Shaping a nanobody against a bacterial mutase

The target is bacterial N5-carboxyaminoimidazole ribonucleotide mutase, an enzyme of purine biosynthesis. The site on it consists of a beta strand, the loops at either end, and neighbouring helices rich in nonpolar side chains.

The target sequence is: MASAHRTPAVVRDFSENAAERGFSCIIAGAGMAAHLPGVIASYTTLPVIGVPLESGSLQGMDALLAIVQMPSGMPVATMAINGAKNAALLAVQLGAVTDPVLAKKYKAYRNDMEMQVVEKNKKIQTTVQSM

The starting binder is a nanobody of 125 residues: QVQLQESGGGLVQAGGSLRLSCTTSGFTDSFIALSWFRQAPGEEREFVGAIGTVLGLTDYADSVEGRFTISRDNAKNTFYLQMNSLKTEDTAVYYCARGPRYGPGVRVISDDVVWGQGTQVTVSS

Here is the predicted structure of the unmutated complex.
Amino acid sequence: MASAHRTPAVVRDFSENAAERGFSCIIAGAGMAAHLPGVIASYTTLPVIGVPLESGSLQGMDALLAIVQMPSGMPVATMAINGAKNAALLAVQLGAVTDPVLAKKYKAYRNDMEMQVVEKNKKIQTTVQSM
Amino acid sequence: QVQLQESGGGLVQAGGSLRLSCTTSGFTDSFIALSWFRQAPGEEREFVGAIGTVLGLTDYADSVEGRFTISRDNAKNTFYLQMNSLKTEDTAVYYCARGPRYGPGVRVISDDVVWGQGTQVTVSS
Repeated sequence: MASAHRTPAVVRDFSENAAERGFSCIIAGAGMAAHLPGVIASYTTLPVIGVPLESGSLQGMDALLAIVQMPSGMPVATMAINGAKNAALLAVQLGAVTDPVLAKKYKAYRNDMEMQVVEKNKKIQTTVQSM
Repeated sequence: QVQLQESGGGLVQAGGSLRLSCTTSGFTDSFIALSWFRQAPGEEREFVGAIGTVLGLTDYADSVEGRFTISRDNAKNTFYLQMNSLKTEDTAVYYCARGPRYGPGVRVISDDVVWGQGTQVTVSS
């Protein structure tokens, strides 16, 4: 694991070599090192998904703003503060563009999530009716 | 906060099998991947494999593919590393970690890595 503050050459090496190692995207968490996703994006052509992490007195708002205001031409796909789950799901979506097995798994995940909402609504209605 | 505890290490003969466990505590819904690493004496930590917590997608180092399997027991907040056909070169301290890798084709880079304490695996000839 590397951060932009600790070892810039290590961050560059990881970022530049990710495509050669068969990676489809990079998820970068940004807490104290709020510029980390932007640094990674400058060293790679893979999609970079930025996750602002809650920290400090601004509770992650500073990290969020640092990530979403990337210079023109170097995007970072930015999730909500502490939005690691949605970052993982977006990475799945990116892989699913070229992988039909992964696309089927993602569709199944979406169907399962829809059914869980239906089941919760049934439980709420039953509880209200039994009161 | 996430805390990780490995168990299940020990001495095993070459060709044998061993199952390591990694028990998580704390909030697991923000916990998108669990990775296994190993470190032999005098070597750097080496990636072994990872499992994503959302879809259960797995990724393995070439050196262990086909022999090692990562799985998750959601009811117990426990992840397993099943190691089959063990070789003497598999001797190492094995660590579980939050976050340095997620599933096939995804790299996670963050300041917020959590490591377990490690468990020793020794494979005798």

All structures and binding outcomes described here are computed predictions, and none is an experimental measurement. Residues are numbered sequentially along each chain, without an antibody numbering scheme.

In the starting model, CDR3 runs alongside the target strand, with binder G105, R107 and I109 forming backbone hydrogen bonds to target S24, C25, I27 and G29. CDR1 and CDR2 lean mainly on the helices. Each mutant is made from the baseline, the best design so far, and its substitutions are kept only if it improves on that baseline.

The first mutant combines V106G, V108I and V113D in CDR3. V106 rests on target C25, I27 and A91, V108 grazes target I27, and V113 meets target M1. The mutant is predicted to be a far worse binder than the baseline. It has no reliable pose, so the cause is uncertain, although glycine at 106 would both remove nonpolar contact and loosen the paired backbone.

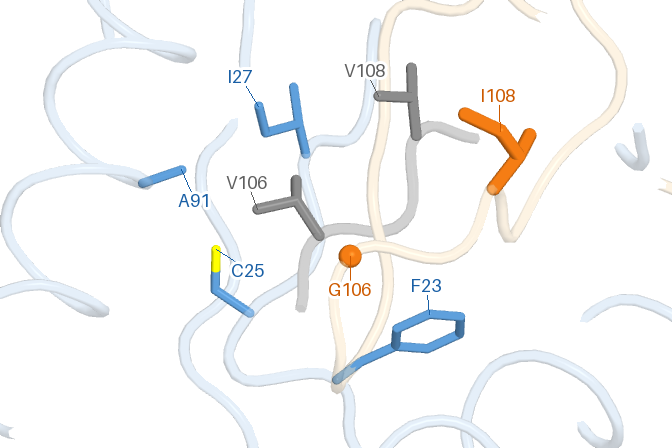
V106G and V108I are overlaid on the earlier pose near target C25, I27 and A91, with old side chains gray, new ones orange and target residues blue. Here and below, any dashes link polar atoms that lie close in one sampled model; only those that persist from model to model count as bonds in the text.

R107S and I109V alter two strand-pairing residues. R107 lies against target F14 and F23, near the like charge of target R21, while I109 touches target I26 and I40. The modelled interface is plausibly as stable as before. Both backbones stay paired, S107 keeps the aromatic neighbours, and V109 meets target F14 and I40. The preserved pairing may explain why smaller side chains are tolerated.

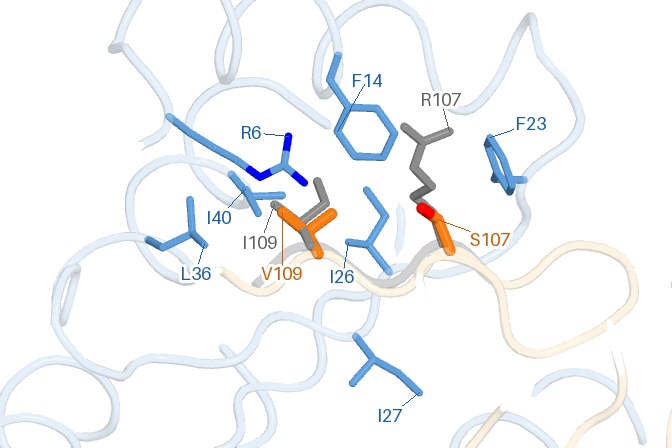
R107S and I109V are shown with target F14, F23, I26 and I40.

I32V shortens a CDR1 residue touching target I27, A84 and A88, and L57N replaces a CDR2 leucine lying against target L102 and K105. The predicted binding outcome is a loss relative to the baseline. The mutant cannot be placed with confidence, which leaves the responsible substitution unknown.

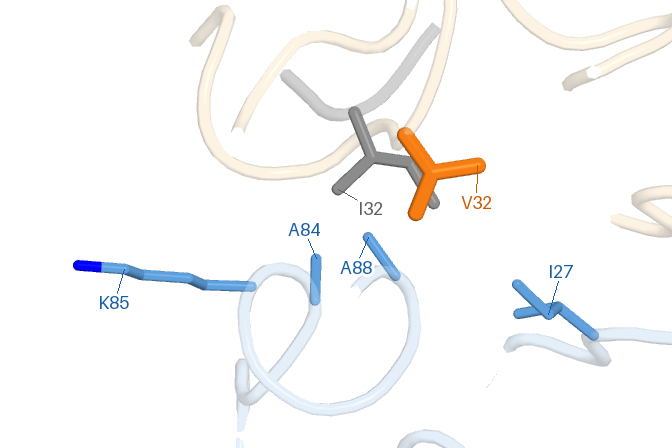
I32V is shown with target I27, A84, K85 and A88.

The next mutant carries L55W, R101K and Y102F. L55 contacts target V92 and Y109, R101 contacts target F23, and binder Y102 contacts target A88 and V92. This variant is expected to bind far worse than the baseline. No dependable pose emerges. Tryptophan is the largest change in size and might crowd the helices, but its effect is not isolated.

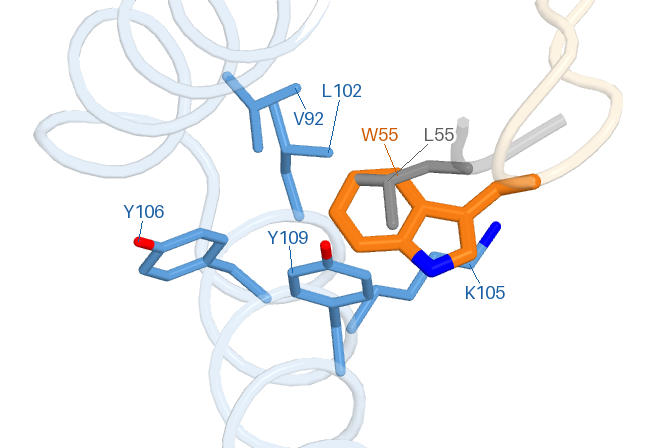
L55W is shown with target V92, L102, K105 and Y109.

G105H adds a side chain where the binder backbone pairs with target S24 and C25, while R107L replaces the arginine lying on target F14 and F23. The computed interface is plausibly more stable, and both substitutions enter the baseline. H105 gains a backbone hydrogen bond to target S24, and L107 adds target I26 to its aromatic partners. Leucine probably suits this greasy patch and avoids repulsion from target R21, though the earlier serine mutant also removed the charge without a net gain.

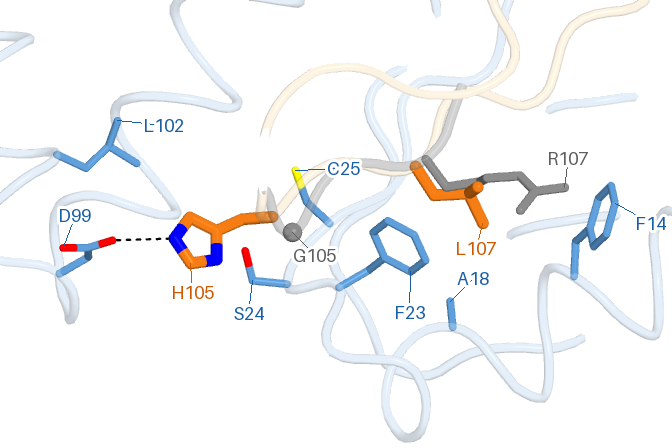
G105H and R107L are shown with target F14, F23, S24 and C25.

L57E puts an acid in place of the leucine beside target L102 and K105, and Y102F removes the hydroxyl from a ring touching target A88 and V92. Predicted binding is a wash, so the baseline stands. E57 only brushes the helices, while F102 settles against target I27 and A88. Neither the leucine's packing nor the hydroxyl appears essential.

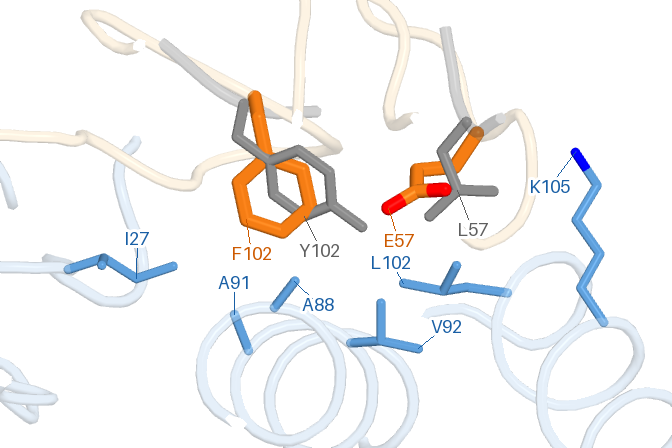
L57E and Y102F are shown with target I27, A88, L102 and K105.

L57D replaces the same leucine with a shorter acid, together with P104G at a CDR3 proline that skims target G22. The mutant is a better predicted binder and becomes the baseline. D57 and G104 make only glancing contact, with target K105 and F23 respectively. Elsewhere, binder Y102 trades target A88 for F14, H105 reaches target L102 but loses its added hydrogen bond, V108 engages target I27, and R101 leaves target F23. Glycine may let the loop resettle, and aspartate may complement the nearby lysine.

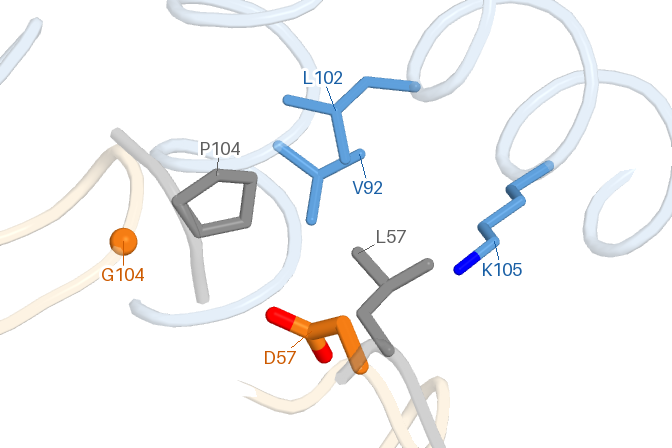
L57D and P104G are shown with target V92, L102 and K105.

V108Y enlarges the residue now resting on target I27, and I109P replaces one that touches target I40 and pairs with the backbone of target I27 and G29. The interface is predicted to be much less stable, with no trustworthy pose. Proline has no amide hydrogen to donate and would probably disrupt strand pairing, though the bulky tyrosine could also contribute.

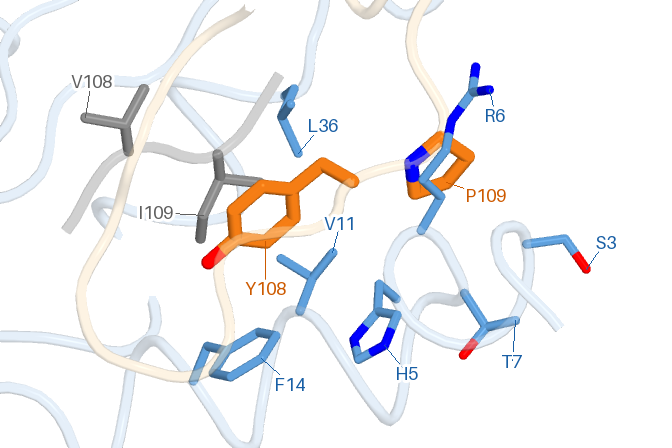
V108Y and I109P are overlaid on the earlier pose near target R6, V11, F14 and L36.

L55W returns, this time with D111Y. L55 sits on target V92 and Y109, while D111 nestles against target A30, G31 and A33 and hydrogen bonds to target R6, G29 and the backbone of G31, M32 and A33. The computed outcome is a large loss in binding. W55 keeps its neighbours and adds target L89, but Y111 lies against target A33 and L36 without those hydrogen bonds. The likely cost is losing a small carboxylate well suited to a loop's backbone amides.

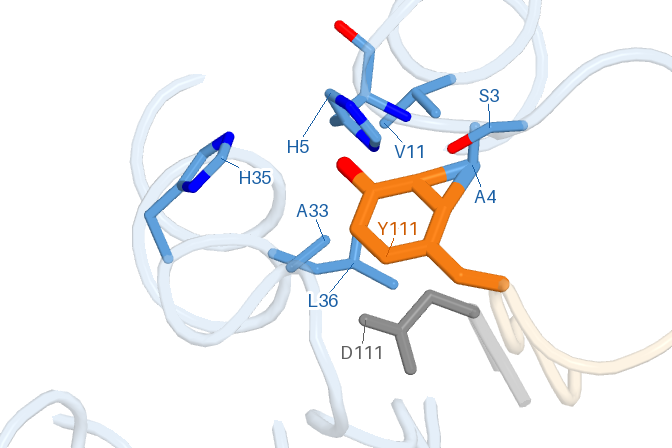
D111Y is shown with target A33, H35 and L36.

Another mutant joins I32V, P100L and Y102F. In the baseline, I32 touches target I27 and A84, P100 has no persistent partner, and binder Y102 touches target F14. The variant is predicted to bind better, and all three substitutions are carried forward. V32 adds target A88, L100 grazes target H5, and F102 stays on target F14, while H105 gains target A91 and S110 gains target G29. Subtle repacking may be responsible, but I32V and Y102F have each appeared without a gain, and no single change can be credited.

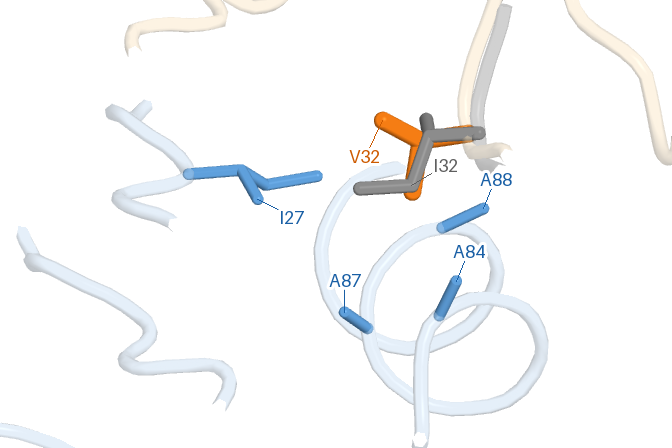
I32V is shown with target I27, A84, A87 and A88.

F102S and V106A shrink the ring on target F14 and the valine on target C25, I27 and A91. In the model, the interface is plausibly far less stable. S102 makes no lasting contact, A106 retains only target I27, and binder V32 loses its contact with that residue. Both substitutions strip away nonpolar surface, which probably leaves this patch poorly covered.

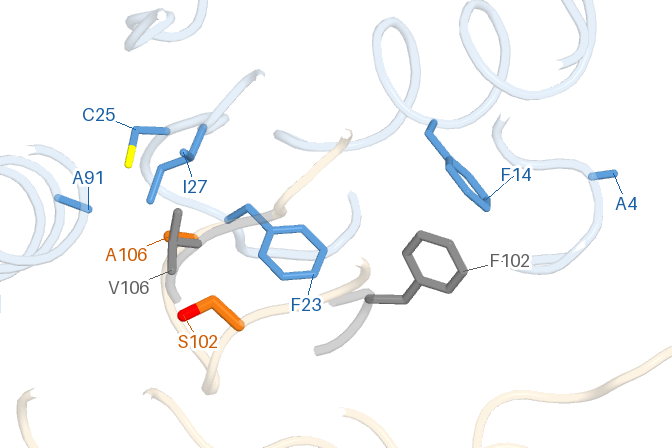
F102S and V106A are shown with target F14, C25, I27 and A91.

L55I reshapes the side chain on target V92 and Y109, and H105Y enlarges the ring on target A91 and L102. The predicted result is a gain in binding, and the pair joins the baseline. Both keep their contacts, with I55 adding target K105 and binder Y105 adding target V92. Tyrosine seems to cover more of the helical surface while its backbone stays paired with target S24, although isoleucine may share the credit.

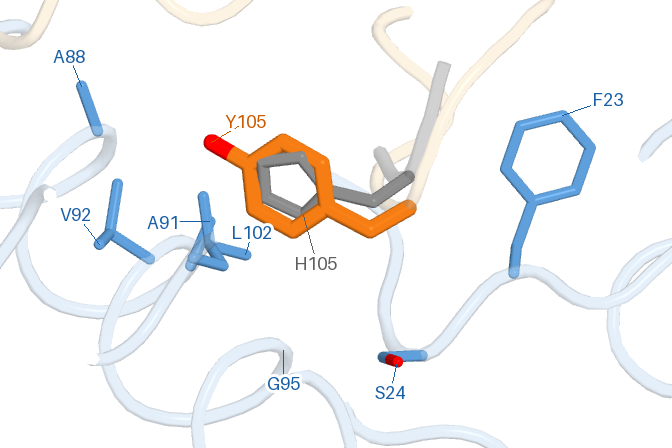
H105Y is shown with target S24, A91, V92 and L102.

Y105V trades that ring for a small branched side chain, while I109L changes the strand-paired residue on target I40. This mutant is expected to be a much worse binder than the baseline. The pose shifts: V105 touches target I27 and A91, L109 loses its backbone pairing, and F102 leaves target F14. Since valine was tolerated at binder position 109, the strand may favor beta branching there, though the missing ring could matter as much.

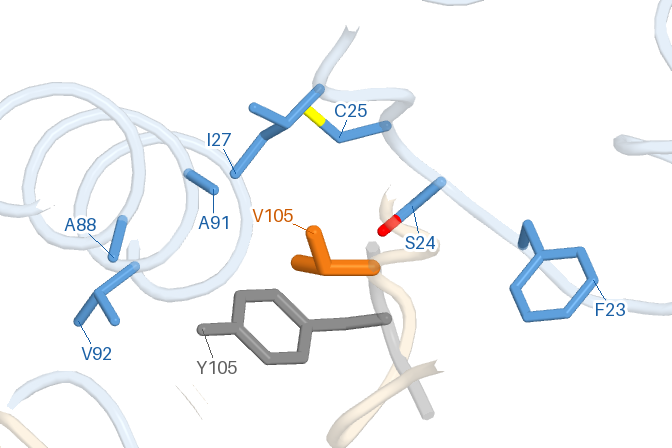
Y105V is shown with target S24, I27, A91 and V92.

I55L and D57L restore the original CDR2. I55 contacts target V92, K105 and Y109, whereas D57 scarcely reaches target L102 and K105. The modelled interface is plausibly less stable. L55 loses target K105, and L57 regains its packing against target L102 and K105. That added contact apparently fails to make up for losing the isoleucine's shape, the negative charge, or both.

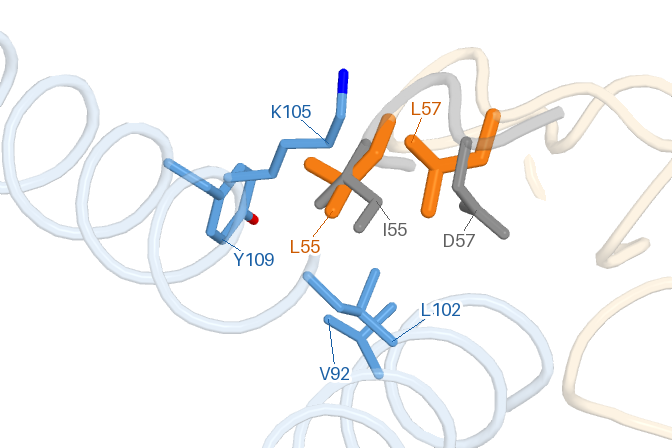
I55L and D57L are shown with target V92, L102, K105 and Y109.

V32I and Y105G also restore starting residues. V32 touches target I27, A84 and A88, and binder Y105 covers target A91, V92 and L102. Against the baseline, the prediction is a large loss in binding. I32 keeps the same partners, while G105 keeps the backbone bond to target S24 but none of the packing. This points to the tyrosine ring as the more important loss.

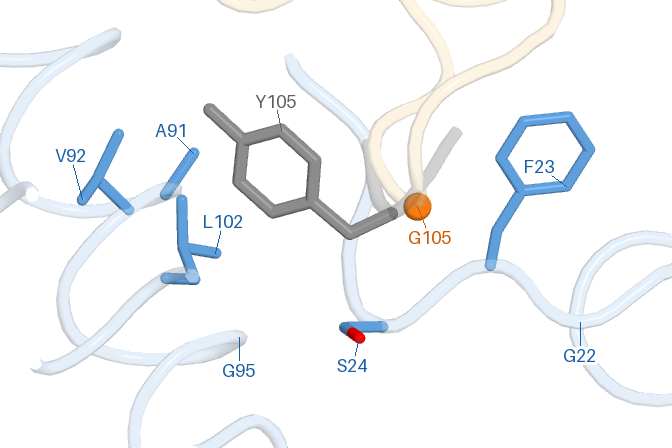
Y105G is shown with target S24, A91, V92 and L102.

L100V, L107Y and I109N come together in CDR3. L100 has no stable contact, L107 lies on target F14, F23 and I26, and I109 on target I40. The variant is computed to bind far worse. In a shifted pose, V100 meets target M1, Y107 rests only on target I27, and both Y107 and N109 lose their strand pairing. A bulky ring and a polar amide probably fit poorly where aliphatic side chains sat.

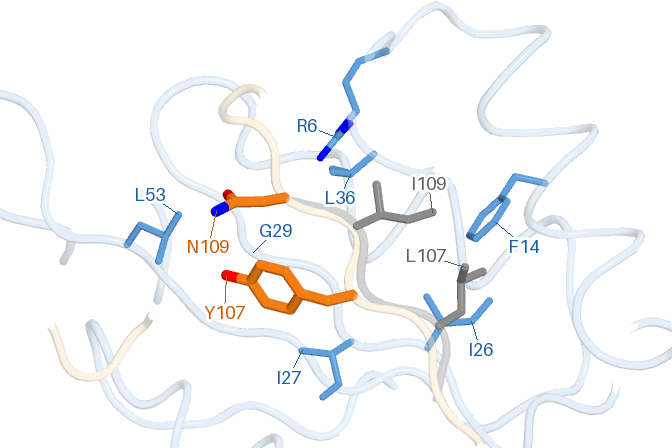
L107Y and I109N are shown with target F14, I26, I27 and G29.

F102L replaces the ring on target F14, and V106G removes the side chain on target C25, I27 and A91. The predicted interface is much less stable. Binder L102 moves to target A88, G106 hardly reaches target F23 and C25, and binder V32, I55 and D111 also shed contacts. Every mutant that shrinks V106 fares badly, suggesting that it is an anchor, although it is never changed alone.

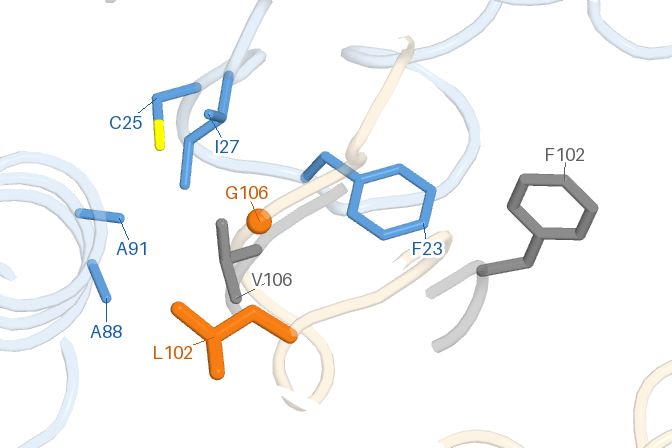
F102L and V106G are shown near target C25, I27, A88 and A91, with the old binder overlaid on the new pose.

D57Y replaces the aspartate at the fringe of target L102 and K105, and S110D replaces the serine against target G29. The expected binding outcome is a loss. Y57 contacts target L102, while D110 only skims target R6, G29 and L36. Binder I55 and Y105 gain target L89 and G95 respectively, so contacts alone do not explain the result. Removing the acid at 57, or adding one beside binder D111, may be unfavorable.

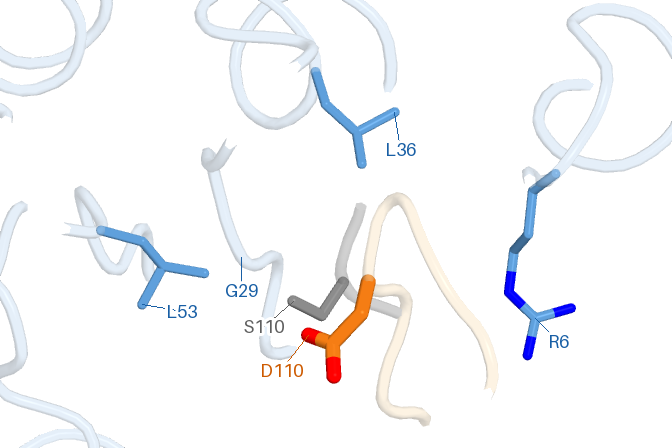
S110D is shown with target R6, G29, L36 and L53.

The best design overall is the baseline established by L55I and H105Y. Relative to the start it carries I32V, L55I, L57D, P100L, Y102F, P104G, G105Y and R107L, and it is predicted to bind far better, with a confidently modelled interface.

Its sequence is: QVQLQESGGGLVQAGGSLRLSCTTSGFTDSFVALSWFRQAPGEEREFVGAIGTVIGDTDYADSVEGRFTISRDNAKNTFYLQMNSLKTEDTAVYYCARGLRFGGYVLVISDDVVWGQGTQVTVSS

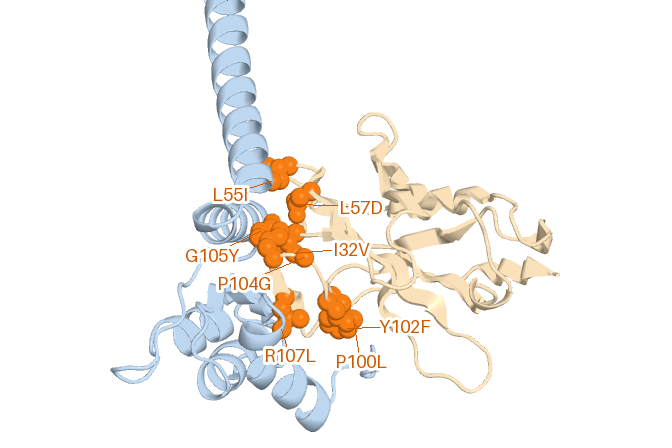
The final complex is shown with the target pale blue, the binder pale orange and the side chains that differ from the start as orange spheres.

The predictions favor a binder whose CDR3 pairs with the target strand and covers the nonpolar surfaces beside it. That means a large ring such as tyrosine at binder position 105, valine at 106, leucine at 107 and a beta-branched aliphatic residue at 109. An aromatic ring at 102 meets target F14, a small serine at 110 fits against target G29, and aspartate at 111 hydrogen bonds to the following target loop. Against the helices, the models favor compact nonpolar residues at binder positions 32, 54 and 55, with aspartate at the peripheral position 57.

The changes to avoid are shrinking 105 or 106, removing the ring at 102, putting proline, leucine or asparagine at 109, and placing bulky aromatics at 55, 107, 108 or 111. Because every mutant carries several substitutions, each of these preferences is an inference from combinations.